# Nanobody substitutions against a DUF86 domain-containing protein

The target was a DUF86 domain-containing protein from Cyanobacteriota.

Target sequence: MERDKQSILDIVDSIHLIFEYLQSTNWENFEQNTKDQDAVIRRLTIIGEATKRLSHEFRSRNPEIPWRKMAGLRDIIVHEYDDLKLDIIRQIIEVELPAVLQSLQPLLPPPPENQSND

Starting nanobody, numbered sequentially along the chain: EVQLVESGGGLVQPGRSLTLSCAASGFTFFKYRMGWYRQAPGKQRELVAAILLTVTKYADSVKGRFTISRDNAKNSIYLQMNSLRPEDTALYYCAARLIFGDEPAYWGQGTQVTVSS

Predicted structure:
Amino acid sequence: MERDKQSILDIVDSIHLIFEYLQSTNWENFEQNTKDQDAVIRRLTIIGEATKRLSHEFRSRNPEIPWRKMAGLRDIIVHEYDDLKLDIIRQIIEVELPAVLQSLQPLLPPPPENQSND
Amino acid sequence: EVQLVESGGGLVQPGRSLTLSCAASGFTFFKYRMGWYRQAPGKQRELVAAILLTVTKYADSVKGRFTISRDNAKNSIYLQMNSLRPEDTALYYCAARLIFGDEPAYWGQGTQVTVSS
């Protein structure tokens, strides 16, 4: 398998995990839950690093996807103040990640019909 | 204008199946956690199933019997209800919730499901 395909899978899996972590929360609970915050930050970092591994050719074929913003996720998160960091994370989760995932879905192989995980 | 329009409710015998549909318009559909809620007479409204992108959640009372699905191209969600029981009798609502919202921002009018002999 090409490195680009594996990098896209890593991005998509990380986005799905973020939304699994958050399926029963609200903003007040998330703000007070350091464990959930750390888990989300780790997945955002993985997304950023996987984006950096994508070839220039792959990114050029899909210019509608915000590759530069995605590649910079680790830098934004690591260097922000605590209060500003949470606001940025909220925007990424509520606005950016759903749009990115929708744009990436056509680039993946179709899921198995029987939902086999093999 | 935001609209959530449910359909597919009806009267069915126990053990039978129904499929509910909800068509959405007037908002950016794929950004919302969509869900089915139900309210039986004299009870509080409860979450039945929710879906955000591909991530699903179910109430314990319906796990294994109900399946939520989502079609972003049609701005729609569905609830396949198998092995219906009398206690599933309720008014079923489609709702849209932001990921970090405390409660749904938008509700449909509801579609009645009655499970009776």

All structures and effects on binding described here came from computation, not from measurement.

## Step 1: F100W/D102E

The CDR3 pair F100W/D102E was a predicted loss against the starting nanobody, which remained the reference. Both substitutions enlarged a side chain while keeping its character, aromatic at 100 and acidic at 102. Neither design could be placed reliably on the target, so contacts could not explain the difference.

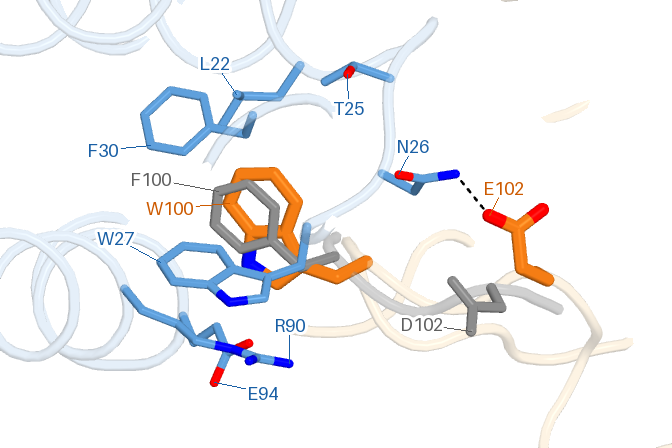
F100W/D102E near target N26, W27 and E94, with old side chains in gray, new ones in orange and target residues in blue. In every panel, a dashed line is a polar contact in that particular model; only those that persist from model to model count as bonds in the text.

## Step 2: K31Y/F100Y

K31Y/F100Y was predicted to be harmful, and the start stayed the reference. The variant exchanged a flexible, positive side chain in CDR1 for an aromatic one and added a hydroxyl to the ring at CDR3 position 100. Its binding mode was also uncertain, leaving the cause open.

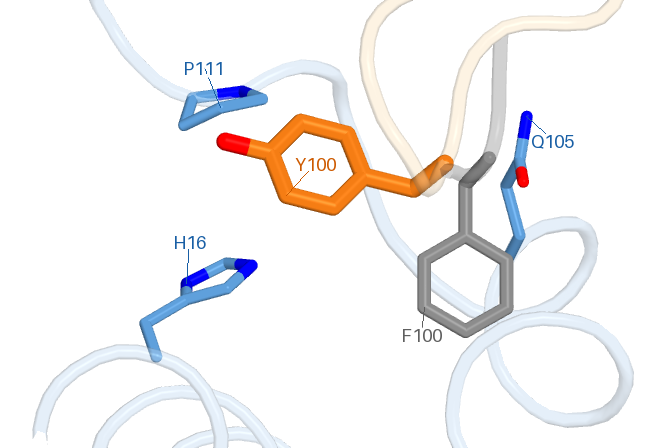
F100Y with target H16, Q105 and P111, the old binder superimposed on the new pose.

## Step 3: L53Y/F100L

L53Y/F100L gave a large predicted gain and became the reference. The nanobody now had a well-defined pose. In CDR2, Y53 lay against target F19 and L101. In CDR3, L100 nestled among target L22, N26, W27 and I93, while its backbone hydrogen-bonded to the W27 backbone and to E94.

A branched aliphatic side chain may fit this partly hydrophobic site better than phenylalanine, tryptophan or tyrosine, although the effect of F100L could not be separated from that of L53Y.

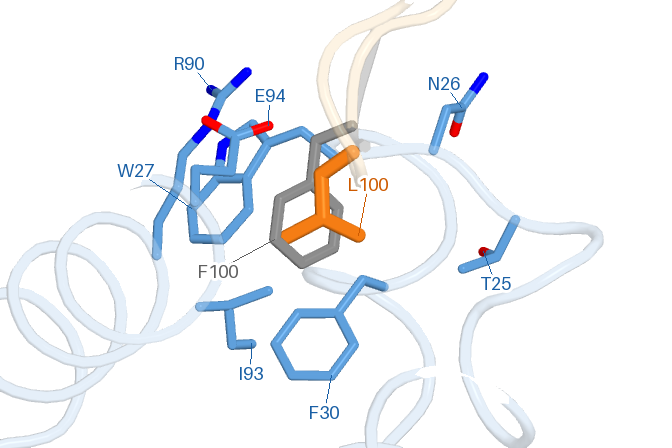
F100L among target residues including N26, W27, I93 and E94.

## Step 4: F29S/D102G/P104K

Predicted binding was sharply reduced by F29S/D102G/P104K, which was not kept. In the reference, D102 rested against target N26 and hydrogen-bonded to it, whereas binder F29 and P104 made no consistent contact. The variant had no reliable pose. Glycine removed the side chain that met N26, and replacing an aromatic residue and a rigid proline may also have loosened CDR1 and CDR3.

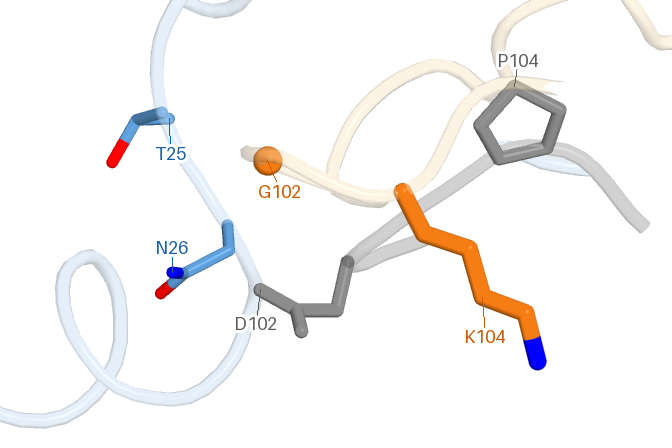
D102G and P104K with target T25 and N26.

## Step 5: R33Y/L52I/K57H

R33Y/L52I/K57H was predicted to be damaging, so the reference stood. Y33 in CDR1 lay against target Q23, and I52 in CDR2 against target F19, as their predecessors had. H57 traded the lysine's hydrogen bond to target S24 for bonding and packing with Q23.

Elsewhere, binder R97 moved its hydrogen bond from the backbone of target T25 to that of Q23, and binder K31 came away from target P98. The new contacts apparently did not make up for the old.

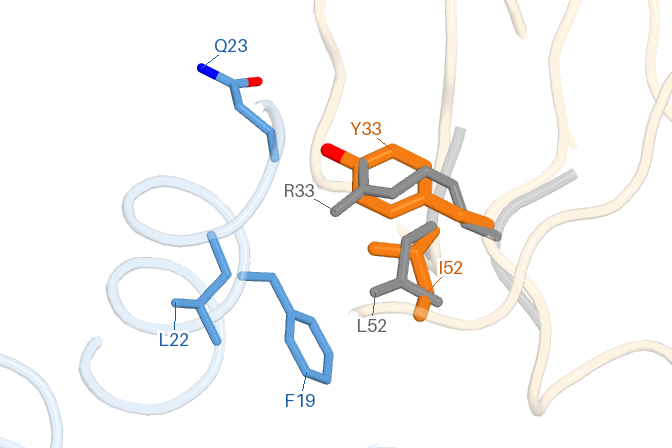
R33Y and L52I beside target F19, L22 and Q23.

## Step 6: R33E

On its own, R33E produced a predicted loss and was set aside. Arginine had packed against target Q23, but glutamate only grazed it, and the backbone of binder L100 lost its hydrogen bond to target E94. Glutamate is shorter and oppositely charged, so either reach or charge could have mattered on a target helix that also carries the acidic E20.

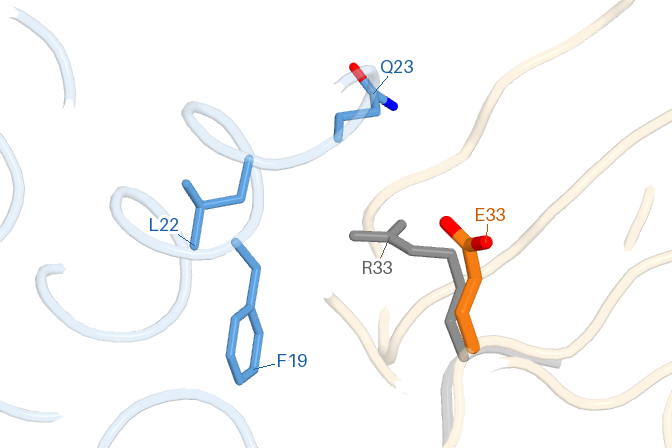
R33E facing target F19, L22 and Q23.

## Step 7: L98P/D102G

With L98P/D102G in CDR3, predicted binding was reduced and the reference was retained. Proline, like leucine, only brushed target E94, while G102 gave up the aspartate's hydrogen bond and most of its contact with target N26. Binder K31, R97 and I99 also lost their contacts with target P98, T25 and L22, respectively. Proline restricts a backbone and glycine frees it, so together they may have reshaped the loop.

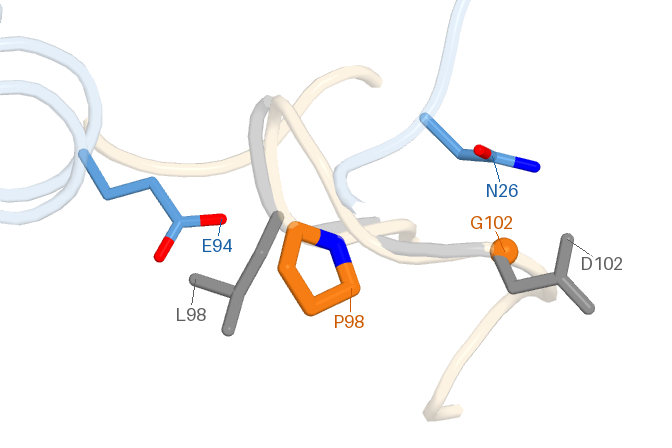
L98P/D102G with target N26 and E94.

## Step 8: F30T/D102Q

F30T/D102Q was predicted to be very harmful and was dropped. Binder F30 in CDR1 had covered target P98, A99 and Q102, and D102 had bonded to target N26. The variant could no longer be positioned with confidence. Threonine offers much less nonpolar surface than a phenyl ring, a plausible cause, though the longer, neutral side chain at 102 may have contributed.

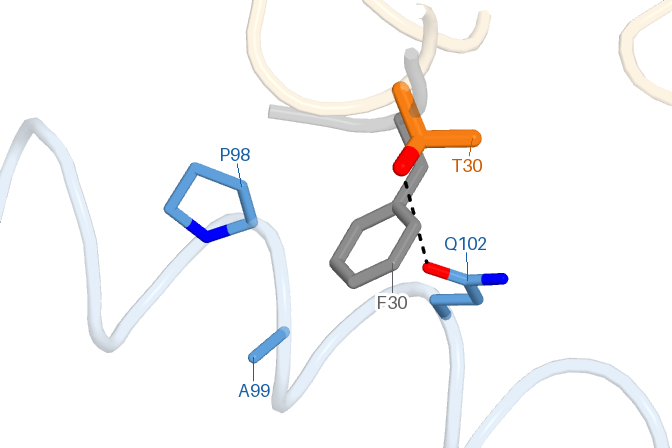
F30T opposite target P98, A99 and Q102.

## Step 9: R33K

R33K was predicted to be tolerated, ranking about level with the reference without replacing it. Where arginine had leaned on target Q23, lysine hydrogen-bonded to its backbone. Binder D102 gained a bond to the target W27 backbone, while binder R97 lost its bond to target T25 and I99 its packing on target L22. A long, positive side chain of either kind seemed to suit position 33.

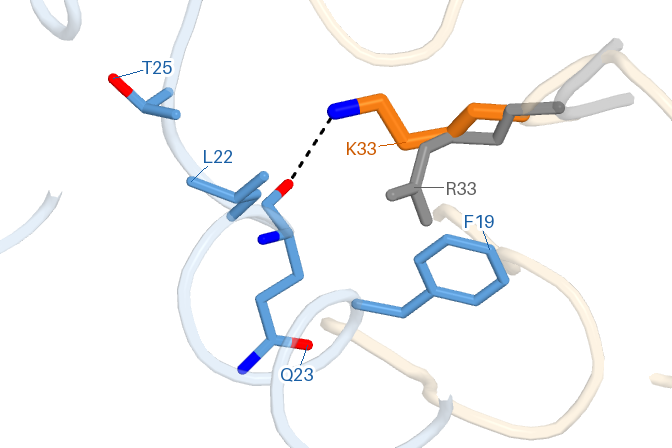
R33K near target F19, L22, Q23 and T25.

## Step 10: R33E/L52I/Y53G

R33E/L52I/Y53G was predicted to be advantageous, and all three substitutions entered the reference. E33 lost the arginine's contact with target Q23, and I52 stayed against target F19. G53 merely skimmed target H16 and L101, where tyrosine had covered F19 and L101. The backbone of binder T56 gained a hydrogen bond to Q23, while binder K31 and I99 stopped packing on target P98 and E94.

Since R33E alone had been a predicted loss, the benefit probably came from one or both CDR2 substitutions, perhaps by letting that loop settle differently.

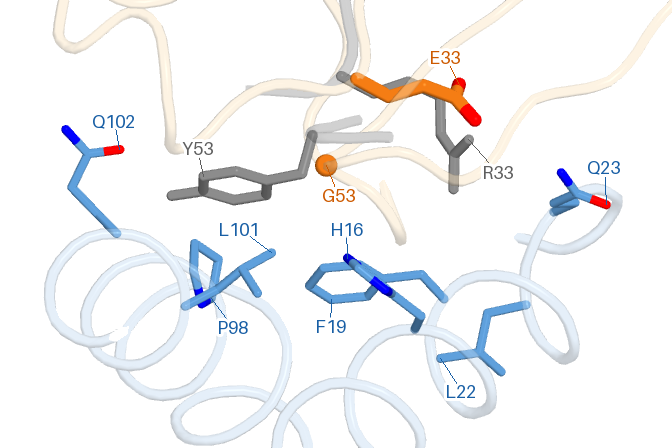
Y53G and R33E with target residues including H16, F19, Q23 and L101.

## Step 11: E33R

Predicted binding was improved by E33R, which was carried forward. Glutamate had made no lasting contact, and the restored arginine touched target Q23 only lightly. So small a contact hardly explained the result, but the direction agreed with step 6 and suggested a longer-range preference for positive charge.

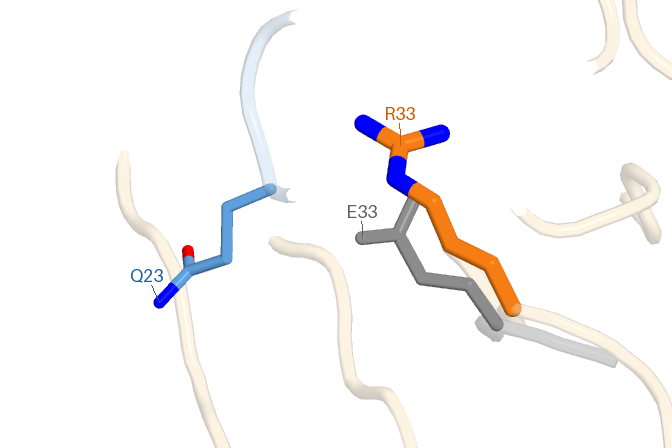
E33R next to target Q23.

## Step 12: T54Y/V55S/T56A

The CDR2 substitutions T54Y/V55S/T56A were predicted to be helpful and formed the next reference. T54 had just reached target H16, whereas Y54 lay against target L101 and Q105. V55 had packed on target H16, F19 and E20; S55 kept the latter two and hydrogen-bonded through its backbone to target Q23. Position 56 stayed in slight contact with Q23, and binder L100 lost its packing on target L22.

The broad tyrosine ring and the new backbone bond were both plausible contributors, but neither was tested alone.

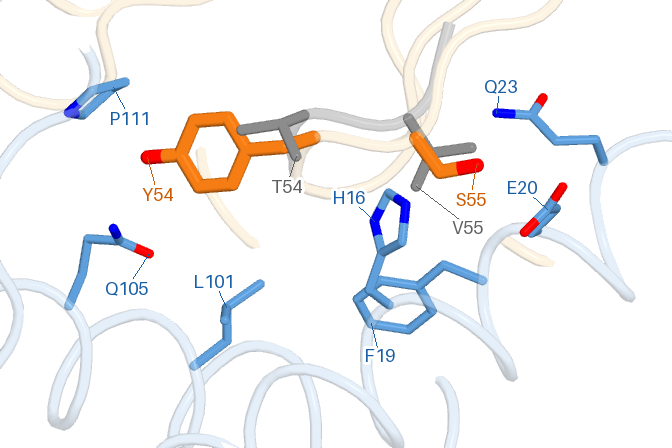
T54Y and V55S among target residues including F19, E20, Q23, L101 and Q105.

## Step 13: I51V/I52L/G53A

A large predicted loss followed I51V/I52L/G53A, leaving the reference in place. V51 lost a marginal contact with target Q23, L52 kept target F19 but left Q23, and A53 added only a faint touch on target H16. Further along CDR2, Y54 came off target Q105, and S55 lost both its F19 packing and its bond to Q23, although binder R33 gained a bond to the Q23 backbone. These chemically modest substitutions may together have displaced the loop.

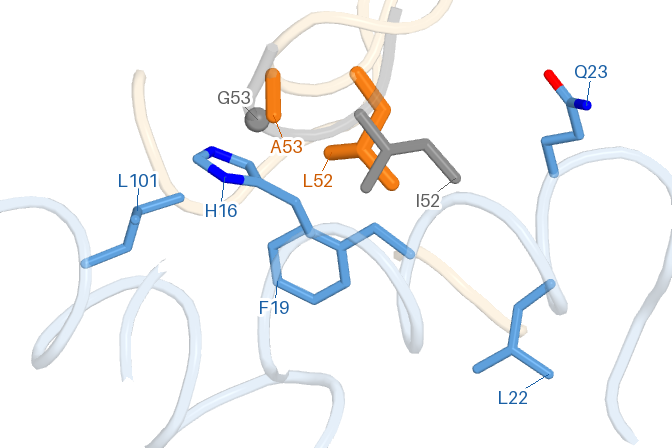
I52L and G53A with target H16, F19, L22, Q23 and L101.

## Step 14: R33T

R33T was predicted to be damaging and was not adopted. The arginine's light contact with target Q23 disappeared, and binder S55 no longer packed on target F19. Threonine is short and neutral, so simply avoiding a negative charge seemed insufficient here. Length, positive charge or both appeared to count.

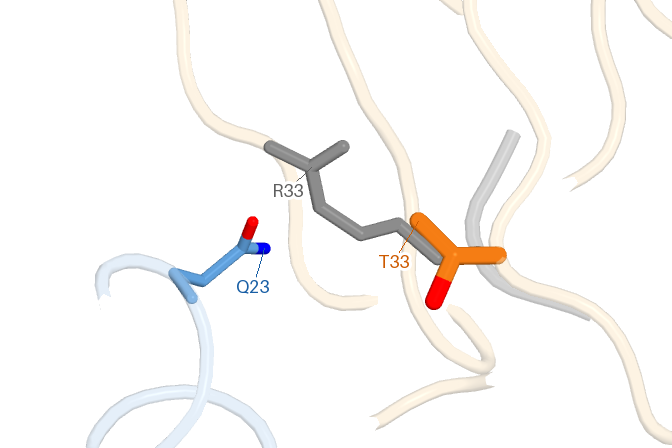
R33T beside target Q23.

## Step 15: G53Y

Predicted binding was essentially unchanged by G53Y, and the reference kept glycine. Tyrosine turned glancing contacts with target F19 and L101 into packing and hydrogen-bonded to target Q102 and Q105. Binder L100 also reached target R90, and D102 bonded to the backbones of target W27 and E28.

In exchange, binder Y54 left target Q105, S55 left target F19, and framework N72 lost its bond to target Q102. The ring seemed largely to take over partners from other binder residues, which may explain the lack of net benefit.

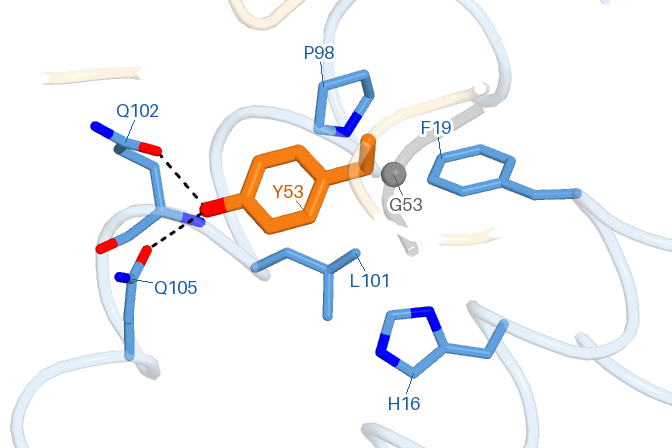
G53Y amid target residues including F19, L101, Q102 and Q105.

## Step 16: K31P/G101R

K31P/G101R greatly reduced predicted binding and was discarded. K31 had rested on target P98, and G101 had lightly touched target N26 and E94. No dependable pose remained for the variant. Proline may have distorted CDR1, or arginine may have crowded a part of CDR3 that relied on glycine's small size and flexibility.

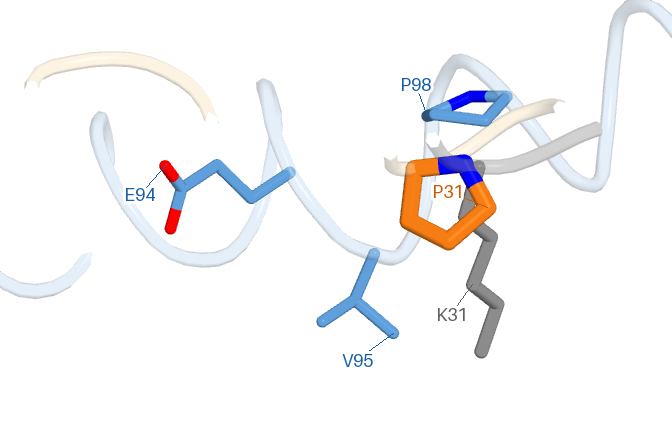
K31P with target E94, V95 and P98, the variant superimposed on the earlier design's pose.

## Final design: L52I/L53G/T54Y/V55S/T56A/F100L

The reference from step 12 was the best design overall, with a confidently modelled interface and predicted binding far above that of the start.

Final sequence: EVQLVESGGGLVQPGRSLTLSCAASGFTFFKYRMGWYRQAPGKQRELVAAIIGYSAKYADSVKGRFTISRDNAKNSIYLQMNSLRPEDTALYYCAARLILGDEPAYWGQGTQVTVSS

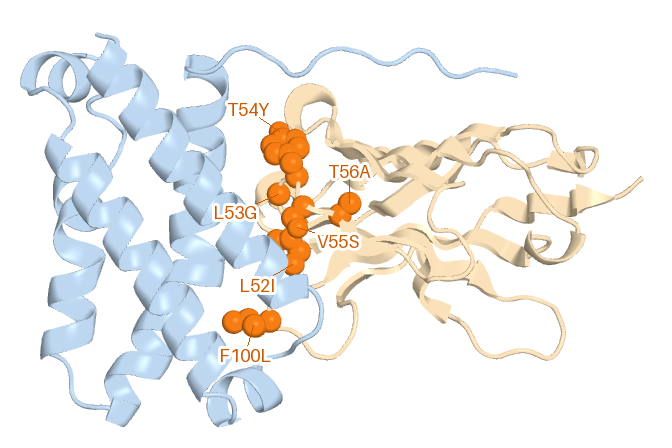
The whole final complex, with the target in pale blue, the binder in pale orange and side chains that differ from the start as orange spheres.

## What this target wants from a binder

The predictions favored hydrophobic packing bordered by hydrogen bonds. In CDR3, this meant aliphatic side chains: I99 against target F19, L22, I93 and E94, and L100 against target N26, W27 and I93, with its backbone bonded to W27 and E94. On either side, R97 bonded to the target T25 backbone and D102 to target N26. Although D102 sat near the like-charged target E28, every variant replacing it ranked lower, always alongside other substitutions.

In CDR2, the favored arrangement put isoleucine at 52 against target F19 and Q23, an aromatic at 54 against target L101 and Q105, and a small residue at 55 with its backbone bonded to Q23. K57 bonded to target S24, and position 53 accepted glycine or tyrosine. In CDR1, the ring of F30 covered target P98, A99 and Q102, supported by K31 on P98 and framework N72 on Q102. Single substitutions gave the clearest evidence at binder position 33, which favored arginine or lysine over glutamate, and arginine over threonine.

The predictions disfavored designs with an aromatic at binder position 100, small polar replacements for F29 or F30, proline at 31 or 98, arginine at 101, or the I51V/I52L/G53A combination. These cautions came from designs differing at several positions, so they applied most firmly to the combinations tried.